A leucine on an exposed helix marks the binding site on the target, a PIN domain-containing protein from Thermococcaceae. A minibinder of 94 residues was modelled against this site.

Target sequence: MIVVDASVLVRVLLKEPGWEEIEIDSSTATLDYAFVEGTNAIWKAIRRGRATEEAGRNLITVLKLIGEGMLTFEAQNFFERGLEIALGENITIYDALYIALAEALKADFLTADEKQYLAAKNYVNARLLR

Starting binder sequence: RRRRFRNVEDLTEDDIERAARIADIIRRVLDAVEFFAENVDDSEEGREAGEEFLELLERLLEAIREGDDDAAAEVLREIDRLMERVRERARRRQ

Folding the sequences together gives this model.
Amino acid sequence: MIVVDASVLVRVLLKEPGWEEIEIDSSTATLDYAFVEGTNAIWKAIRRGRATEEAGRNLITVLKLIGEGMLTFEAQNFFERGLEIALGENITIYDALYIALAEALKADFLTADEKQYLAAKNYVNARLLR
Amino acid sequence: RRRRFRNVEDLTEDDIERAARIADIIRRVLDAVEFFAENVDDSEEGREAGEEFLELLERLLEAIREGDDDAAAEVLREIDRLMERVRERARRRQ
């Protein structure tokens, strides 16, 4: 089992370099909050002229489909441990919650964000997607 | 229906099996999204194909949420047929 954060989800959704190496399957888990972040990334892509509004509607539906193929956990159940990690690593609660999930599942953690990776490796077996 | 889990203990074998069935579909959908992004243009026919693809994606999502495997399979075949129409159009434009 592997936990992914929003950075990995967005890379798949927007087909950013390296997206082909990411497998989203029944062994992939994340937080419900990741899909809010994914929706925000679609909005940014539209406003930057990298996607049309029509493409954005397609991408929202794809994001929902990806969510059906993943194990999605409620972020609020990790607030206490997430806060401890956020304070210990001086990162946001938003980032720490993914580390808390991976810790609870005894899962590997995959991120495309170097700052997130550097914090996570102190708690779980973390991997950085290049 | 989409599930949000509170704890590791809330996972069932049925949840894992459902996710596995959907994962194969997701890979096909991602390939289709890439195909339409690369092959659909701003022509009237291109816009119609784009709208049809969105409708098919929405029908696929609904079929998956309802657990209707036959409907999901039919929608996937419709996506394949739409992709072939777009390929044929692209060849004629060369």

The binder's first two helices closed around that leucine, target Leu65, while its N-terminal loop ran along the target strand from Leu71 to Phe73. All structures and effects described here were computed by prediction, and none was measured.

## Round 1: Leu60Tyr

Leu60, in the binder's second helix, rested on target Leu65. Applied to this binder, Leu60Tyr was predicted to be neutral for binding and was not kept. Tyrosine still touched the target leucine, although binder Ile26 no longer did, suggesting that the ring was accommodated without net benefit.

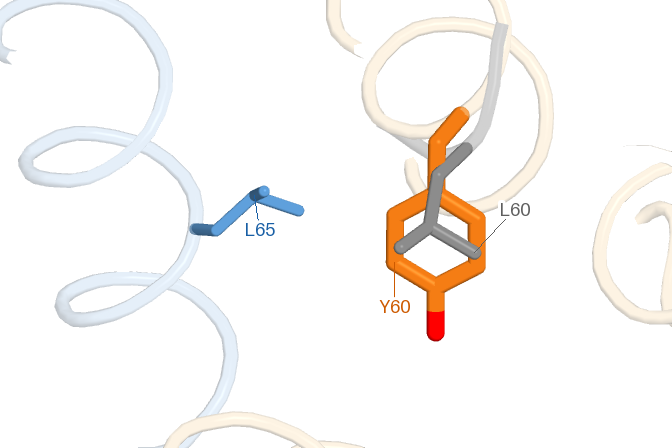
Leu60Tyr beside target Leu65, with the old side chain in gray, the new one in orange and the target residue in blue. Here and below, any dashes link polar atoms that lie close in one sampled model; a bond that most other predictions lack is treated as absent in the text.

## Round 2: Leu57His

Binder Leu57 lay against Asn58 and Thr61 of the target helix. Taken on its own, Leu57His appeared to disfavor predicted binding strongly and was discarded. The variant could not be placed with confidence, so a poor fit of the polar ring is only a possible explanation.

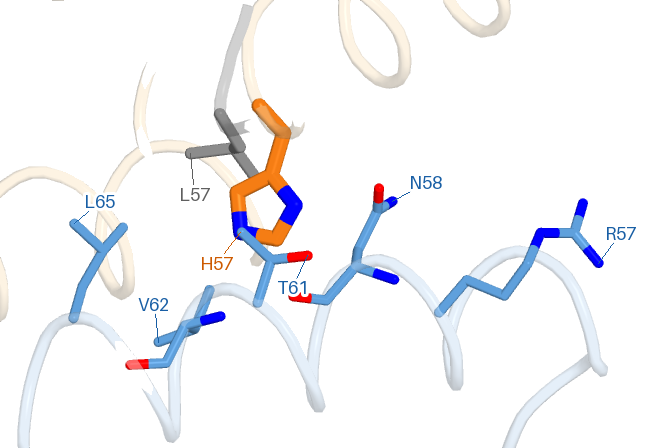
Leu57His, laid onto the earlier design's pose, near target Asn58, Thr61 and Leu65.

## Round 3: Arg47Lys

Binder Arg47, in the second helix, only grazed target Glu54. Predicted affinity following Arg47Lys was maintained, and the starting design stood. Lysine found no lasting partner, as might be expected of a conservative exchange at the periphery.

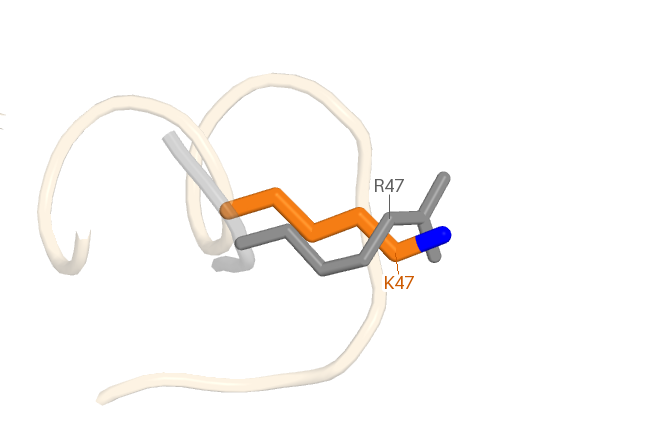
Arg47Lys, with no target residue near enough to show.

## Round 4: Arg4Ile

In the binder's loop, Arg4 formed a salt bridge with target Asp32 and leaned on target Glu74. Arg4Ile was predicted to be highly beneficial for binding, giving a new best design so far. Isoleucine packed along target Thr72, Phe73 and Glu74, while binder Arg2 gained a hydrogen bond to the backbone of target Gly67 and binder Val8 reached target Phe73. A branched hydrophobic side chain probably seated the loop on the strand better than a flexible, charged one.

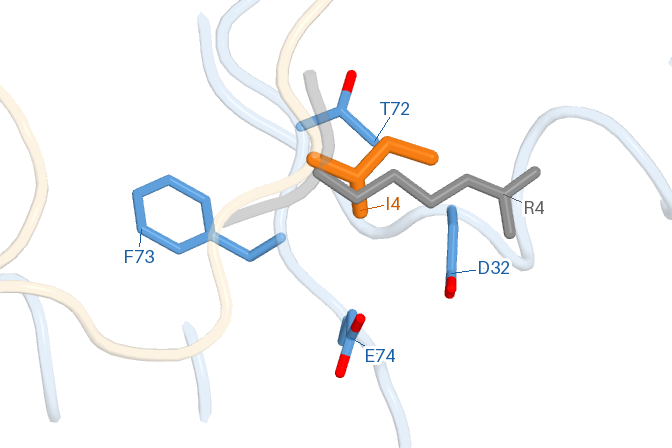
Arg4Ile among target Asp32, Thr72, Phe73 and Glu74.

## Round 5: Arg2Met/Ile16Tyr/Ile64Val

Binder Arg2 hydrogen-bonded to target Gly67 and Thr72, Ile16 brushed target Ser26 and Leu71, and Ile64 touched target Glu68. Taken together, the mutations appeared binding-neutral in the prediction and were set aside. Met2 lay against target Phe35, Tyr16 against target Met1 and Leu71, and Val64 also reached target Leu65. Losses in the loop, including the salt bridge from binder Arg6 to target Glu74, may have offset these gains.

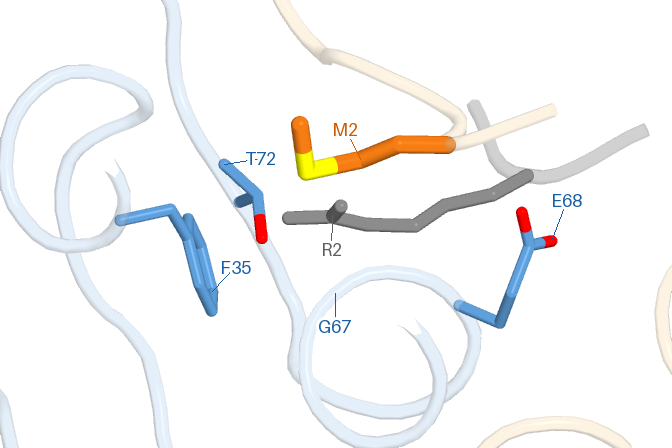
Arg2Met with target Phe35, Gly67, Glu68 and Thr72.

## Round 6: Leu11Met

Leu11 of the binder's loop sat on target Leu71. Predicted affinity following Leu11Met decreased relative to the best design so far, so leucine stayed. Methionine kept that contact and added target Met1, which leaves the decline unexplained by the contacts.

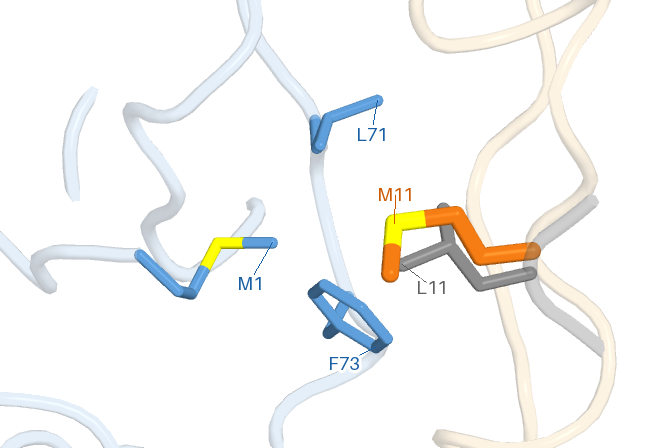
Leu11Met near target Met1, Leu71 and Phe73.

## Round 7: Arg6Asn/Ile26Val/Ile64Val

Binder Arg6 paired with target Glu74, Ile26 covered target Leu65 and Ile66, and Ile64 met target Glu68. This combination was predicted to be detrimental to binding and was dropped. Both valines retained the earlier partners, while Asn6 hydrogen-bonded to target Asn77. Loss of the salt bridge, or of packing by binder Val8, may have mattered, but no single mutation could be blamed.

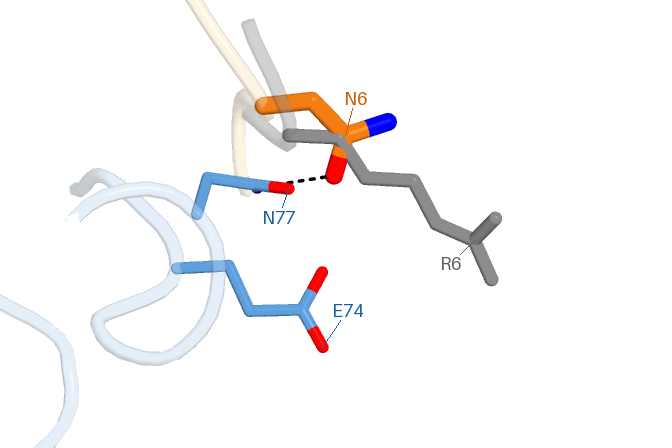
Arg6Asn beside target Glu74 and Asn77.

## Round 8: Leu57Phe

Binder Leu57 now rested on target Thr61. On its own, Leu57Phe appeared to disfavor modelled binding and was rejected. The ring spread over target Thr61, Val62 and Leu65. As with histidine, a bulky, flat side chain may have fitted awkwardly between the helices, despite touching more of the target.

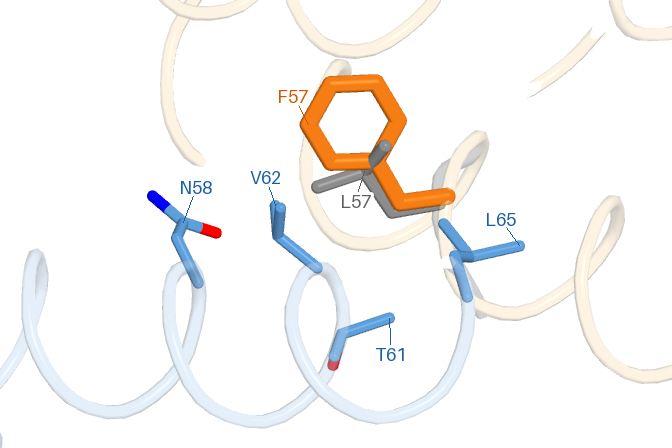
Leu57Phe against target Asn58, Thr61, Val62 and Leu65.

## Round 9: Ile4Val/Ile26Met/Asp31Met

Binder Ile4 lay along the target strand, Ile26 touched target Leu65 and Ile66, and Asp31 had no regular partner. Computed affinity decreased with these mutations, and none was kept. Val4 preserved the strand contacts, Met26 traded target Leu65 for Ile24, and Met31 remained free. Either the smaller valine or the shift away from the target leucine could have been responsible.

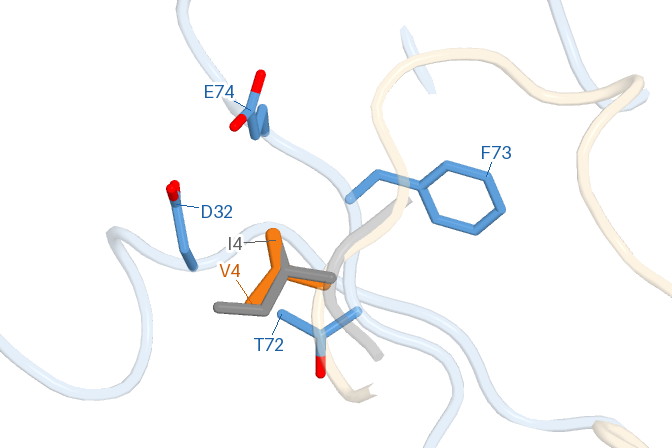
Ile4Val with target Asp32, Thr72, Phe73 and Glu74.

## Round 10: Asp15Ser/Glu34Pro/Leu54His

Binder Asp15 skimmed target Leu71, Glu34 touched target Lys15, and Leu54 lay on target Arg57 and Asn58. The set was predicted to be neutral for binding and was not adopted. His54 hydrogen-bonded to the leucine's former partners, Pro34 stayed on target Lys15, and Ser15 had no persistent contact. The polar end of this target patch seemed to accept hydrogen bonding as well as packing.

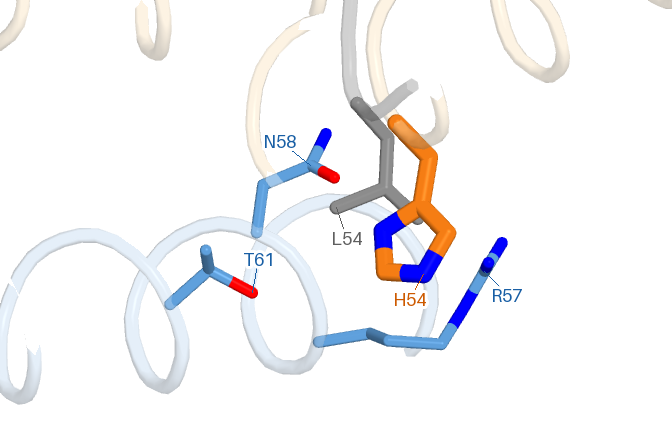
Leu54His near target Arg57, Asn58 and Thr61.

## Round 11: Leu11Phe

Binder Leu11 still contacted target Leu71. Taken alone, Leu11Phe appeared binding-neutral in the model, and leucine was retained. Phenylalanine also reached target Met1 and Phe73. As with methionine, wider contact brought no predicted gain, suggesting that leucine already supplied the useful packing.

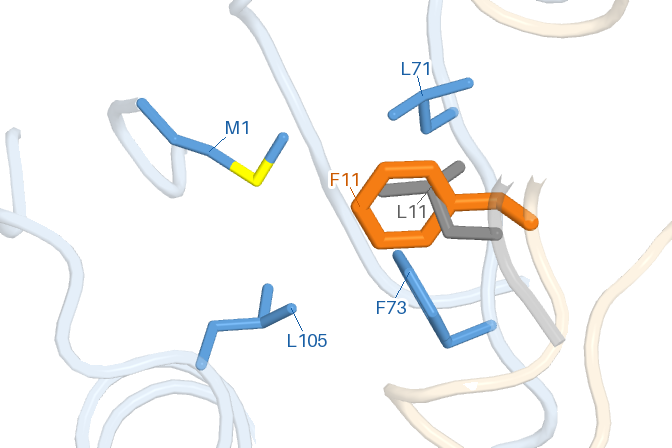
Leu11Phe among target Met1, Leu71 and Phe73.

## Round 12: Arg3Glu

Arg3 in the binder's loop made only glancing contact with target Thr72. Predicted affinity following Arg3Glu decreased, and arginine stayed. Glutamate made the same marginal contact. Longer-range repulsion from target Asp32, Glu68 and Glu74 is plausible, though no direct interaction showed it.

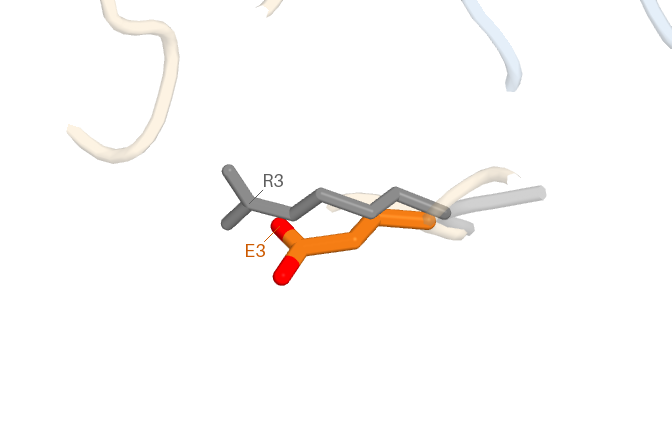
Arg3Glu, with no target residue close enough to appear.

## Round 13: Ile26Ala/Leu60Phe/Arg65Gln

Binder Ile26 covered target Leu65 and Ile66, Leu60 shared that leucine, and Arg65 formed a salt bridge with target Glu68. Together the mutations were predicted to be severely detrimental to binding and were discarded. Ala26 lost target Ile66, Phe60 remained on target Leu65, and Gln65 replaced the salt bridge with a hydrogen bond. Binder Arg6 also lost its salt bridge. Reduced burial and weaker charge pairing may both have contributed.

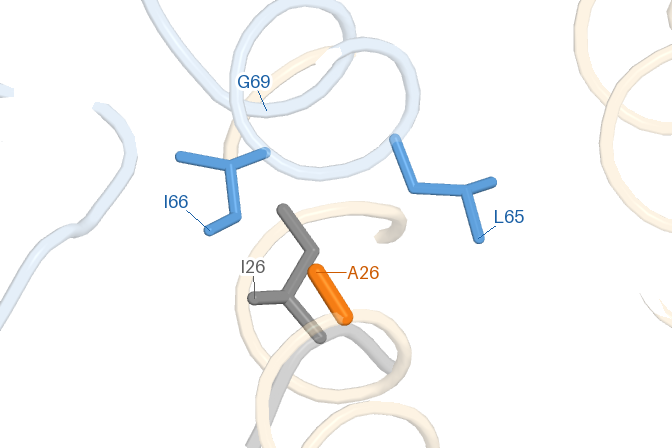
Ile26Ala facing target Leu65, Ile66 and Gly69.

## Round 14: Asp15Asn

Asp15, early in the binder's first helix, scarcely reached target Leu71. By itself, Asp15Asn appeared to disfavor predicted binding and was not kept. Asparagine had no stable partner, and binder Val8 left target Phe73 while contacts formed elsewhere. These mixed changes offered no clear explanation.

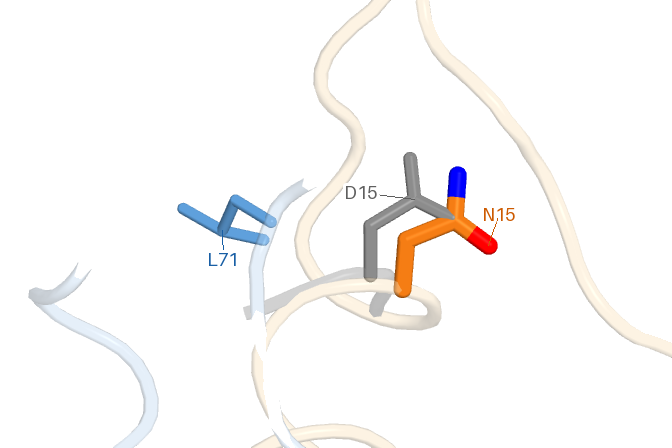
Asp15Asn near target Leu71.

## Round 15: Arg1Ser/Ile16Tyr/Ala20Asp

Binder Arg1 had no settled contact, Ile16 brushed target Ser26 and Leu71, and Ala20 rested on target Ser26. Predicted affinity increased, and this variant became the best design so far. Tyr16 packed against target Met1, Ser26 and Leu71, while Ser1 just reached target Glu68. Asp20 hydrogen-bonded to the backbone and side chain of target Ser26, despite the like charge of target Asp25 nearby. Firmer anchoring of the first helix is a likely reason, although no mutation was isolated and Tyr16 had earlier appeared in a neutral combination.

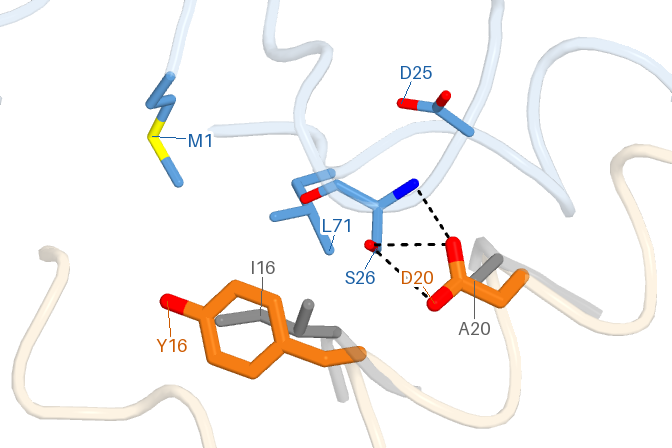
Ile16Tyr/Ala20Asp with target Met1, Asp25, Ser26 and Leu71.

## Round 16: Phe5Tyr/Arg6Leu/Asp31Gln

Binder Phe5 paired its backbone with target Thr72 and Glu74 and lay on target Phe73. Binder Arg6 held target Asn77, and Asp31 now formed a salt bridge with target Lys15. The mutations were predicted to be detrimental to binding and were rejected. Leu6 took over the backbone pairing, Tyr5 moved toward target Asp32, and Gln31 lost the salt bridge. The loop had apparently slipped by one residue, perhaps into a less favorable register.

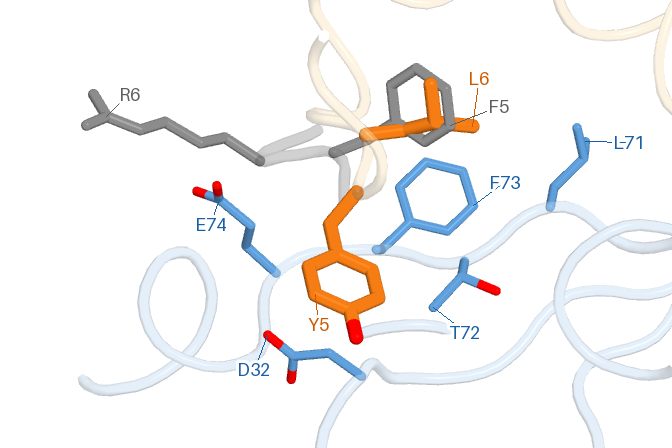
Phe5Tyr/Arg6Leu near target Asp32 and Leu71 to Glu74, with the old binder laid onto the new pose.

## Round 17: Ile26Val/Val29Thr/Leu57Pro

Binder Ile26 touched target Leu65 and Ile66, Val29 touched target Val62 and Leu65, and Leu57 touched target Asn58 and Thr61. As a group, the mutations appeared neutral for modelled binding and were not carried forward. Val26 kept its partners, whereas Thr29 and Pro57 made only faint contact. New packing by binder Leu30 on target Val12 and binder Val33 on target Lys15 may have helped compensate.

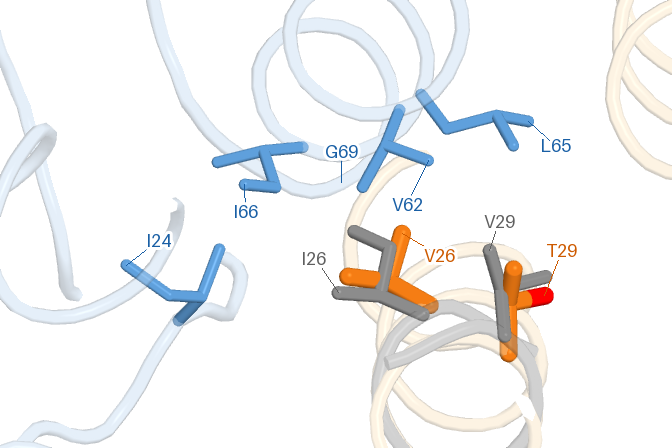
Ile26Val/Val29Thr near target Ile24, Val62, Leu65 and Ile66.

## Round 18: Ala19Ser

Ala19 of the binder's first helix sat against target Ser26. Expected affinity following Ala19Ser was maintained, and alanine stayed. Serine hydrogen-bonded to the target backbone at Asp25, Ser26 and Gly69, perhaps just repaying the cost of removing water from its hydroxyl.

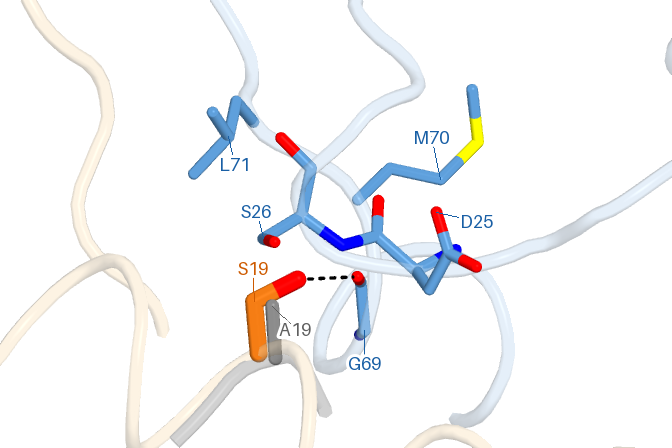
Ala19Ser among target Asp25, Ser26, Gly69 and Met70.

## Round 19: Ile26Val

Binder Ile26 remained against target Leu65 and Ile66. Applied alone, Ile26Val was predicted to be beneficial for binding and was kept. Valine preserved both contacts, while binder Ala19 gained packing on target Met70 and binder Asp20 on target Ser26. Removing one carbon may have let the first helix settle more closely. In rounds 7 and 17, companion mutations may have masked this benefit.

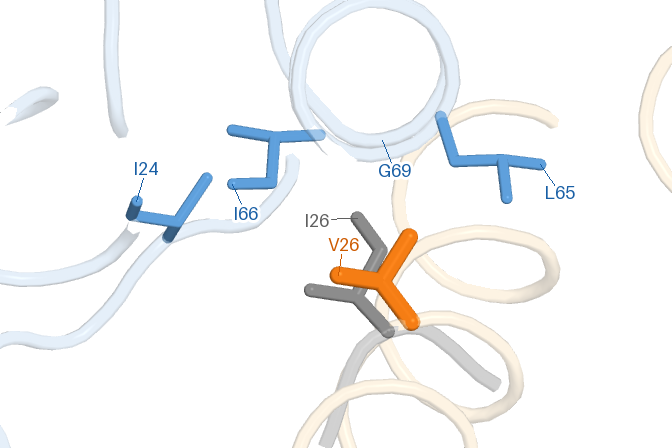
Ile26Val beside target Ile24, Leu65, Ile66 and Gly69.

## What the target wants from a binder

The best design overall carried Arg1Ser/Arg4Ile/Ile16Tyr/Ala20Asp/Ile26Val. Its interface was modelled with confidence, and its predicted binding was far better than that of the starting design.

Final binder sequence: SRRIFRNVEDLTEDDYERADRIADIVRRVLDAVEFFAENVDDSEEGREAGEEFLELLERLLEAIREGDDDAAAEVLREIDRLMERVRERARRRQ

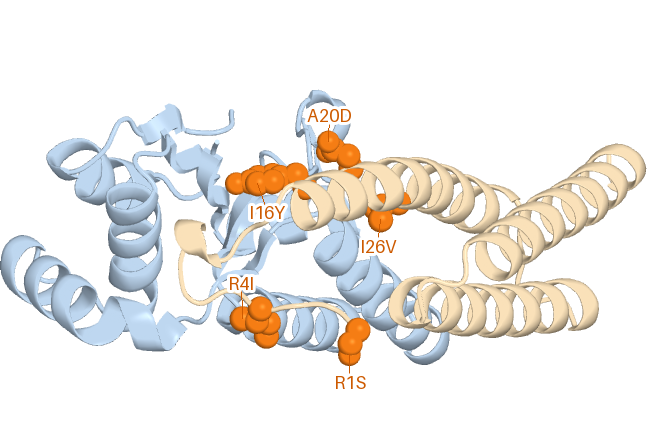
The final complex, with the target in pale blue, the binder in pale orange and side chains that differ from the start as orange spheres.

Along the target strand, the predictions favor isoleucine at binder position 4, with Phe5 pairing its backbone to target Thr72 and Glu74 and Leu11 covering target Leu71. Around target Leu65 and its helix, they favor moderately sized aliphatic side chains, notably valine at binder position 26 and leucine at 57. Near target Ser26, they favor an aromatic residue at binder position 16 and a hydrogen-bond acceptor at 20, supported only jointly with Ser1. Binder Arg18 and Arg65 complement the charge of target Glu68, although neither was tested alone.

The predictions argue against histidine or phenylalanine at binder position 57, glutamate at 3, methionine at 11 and asparagine at 15. Combinations that replaced binder Arg6, or put alanine or methionine at 26, also fared poorly. Added contacts often brought no predicted gain, so side chains sized to the surface appear preferable to those that merely reach more of it.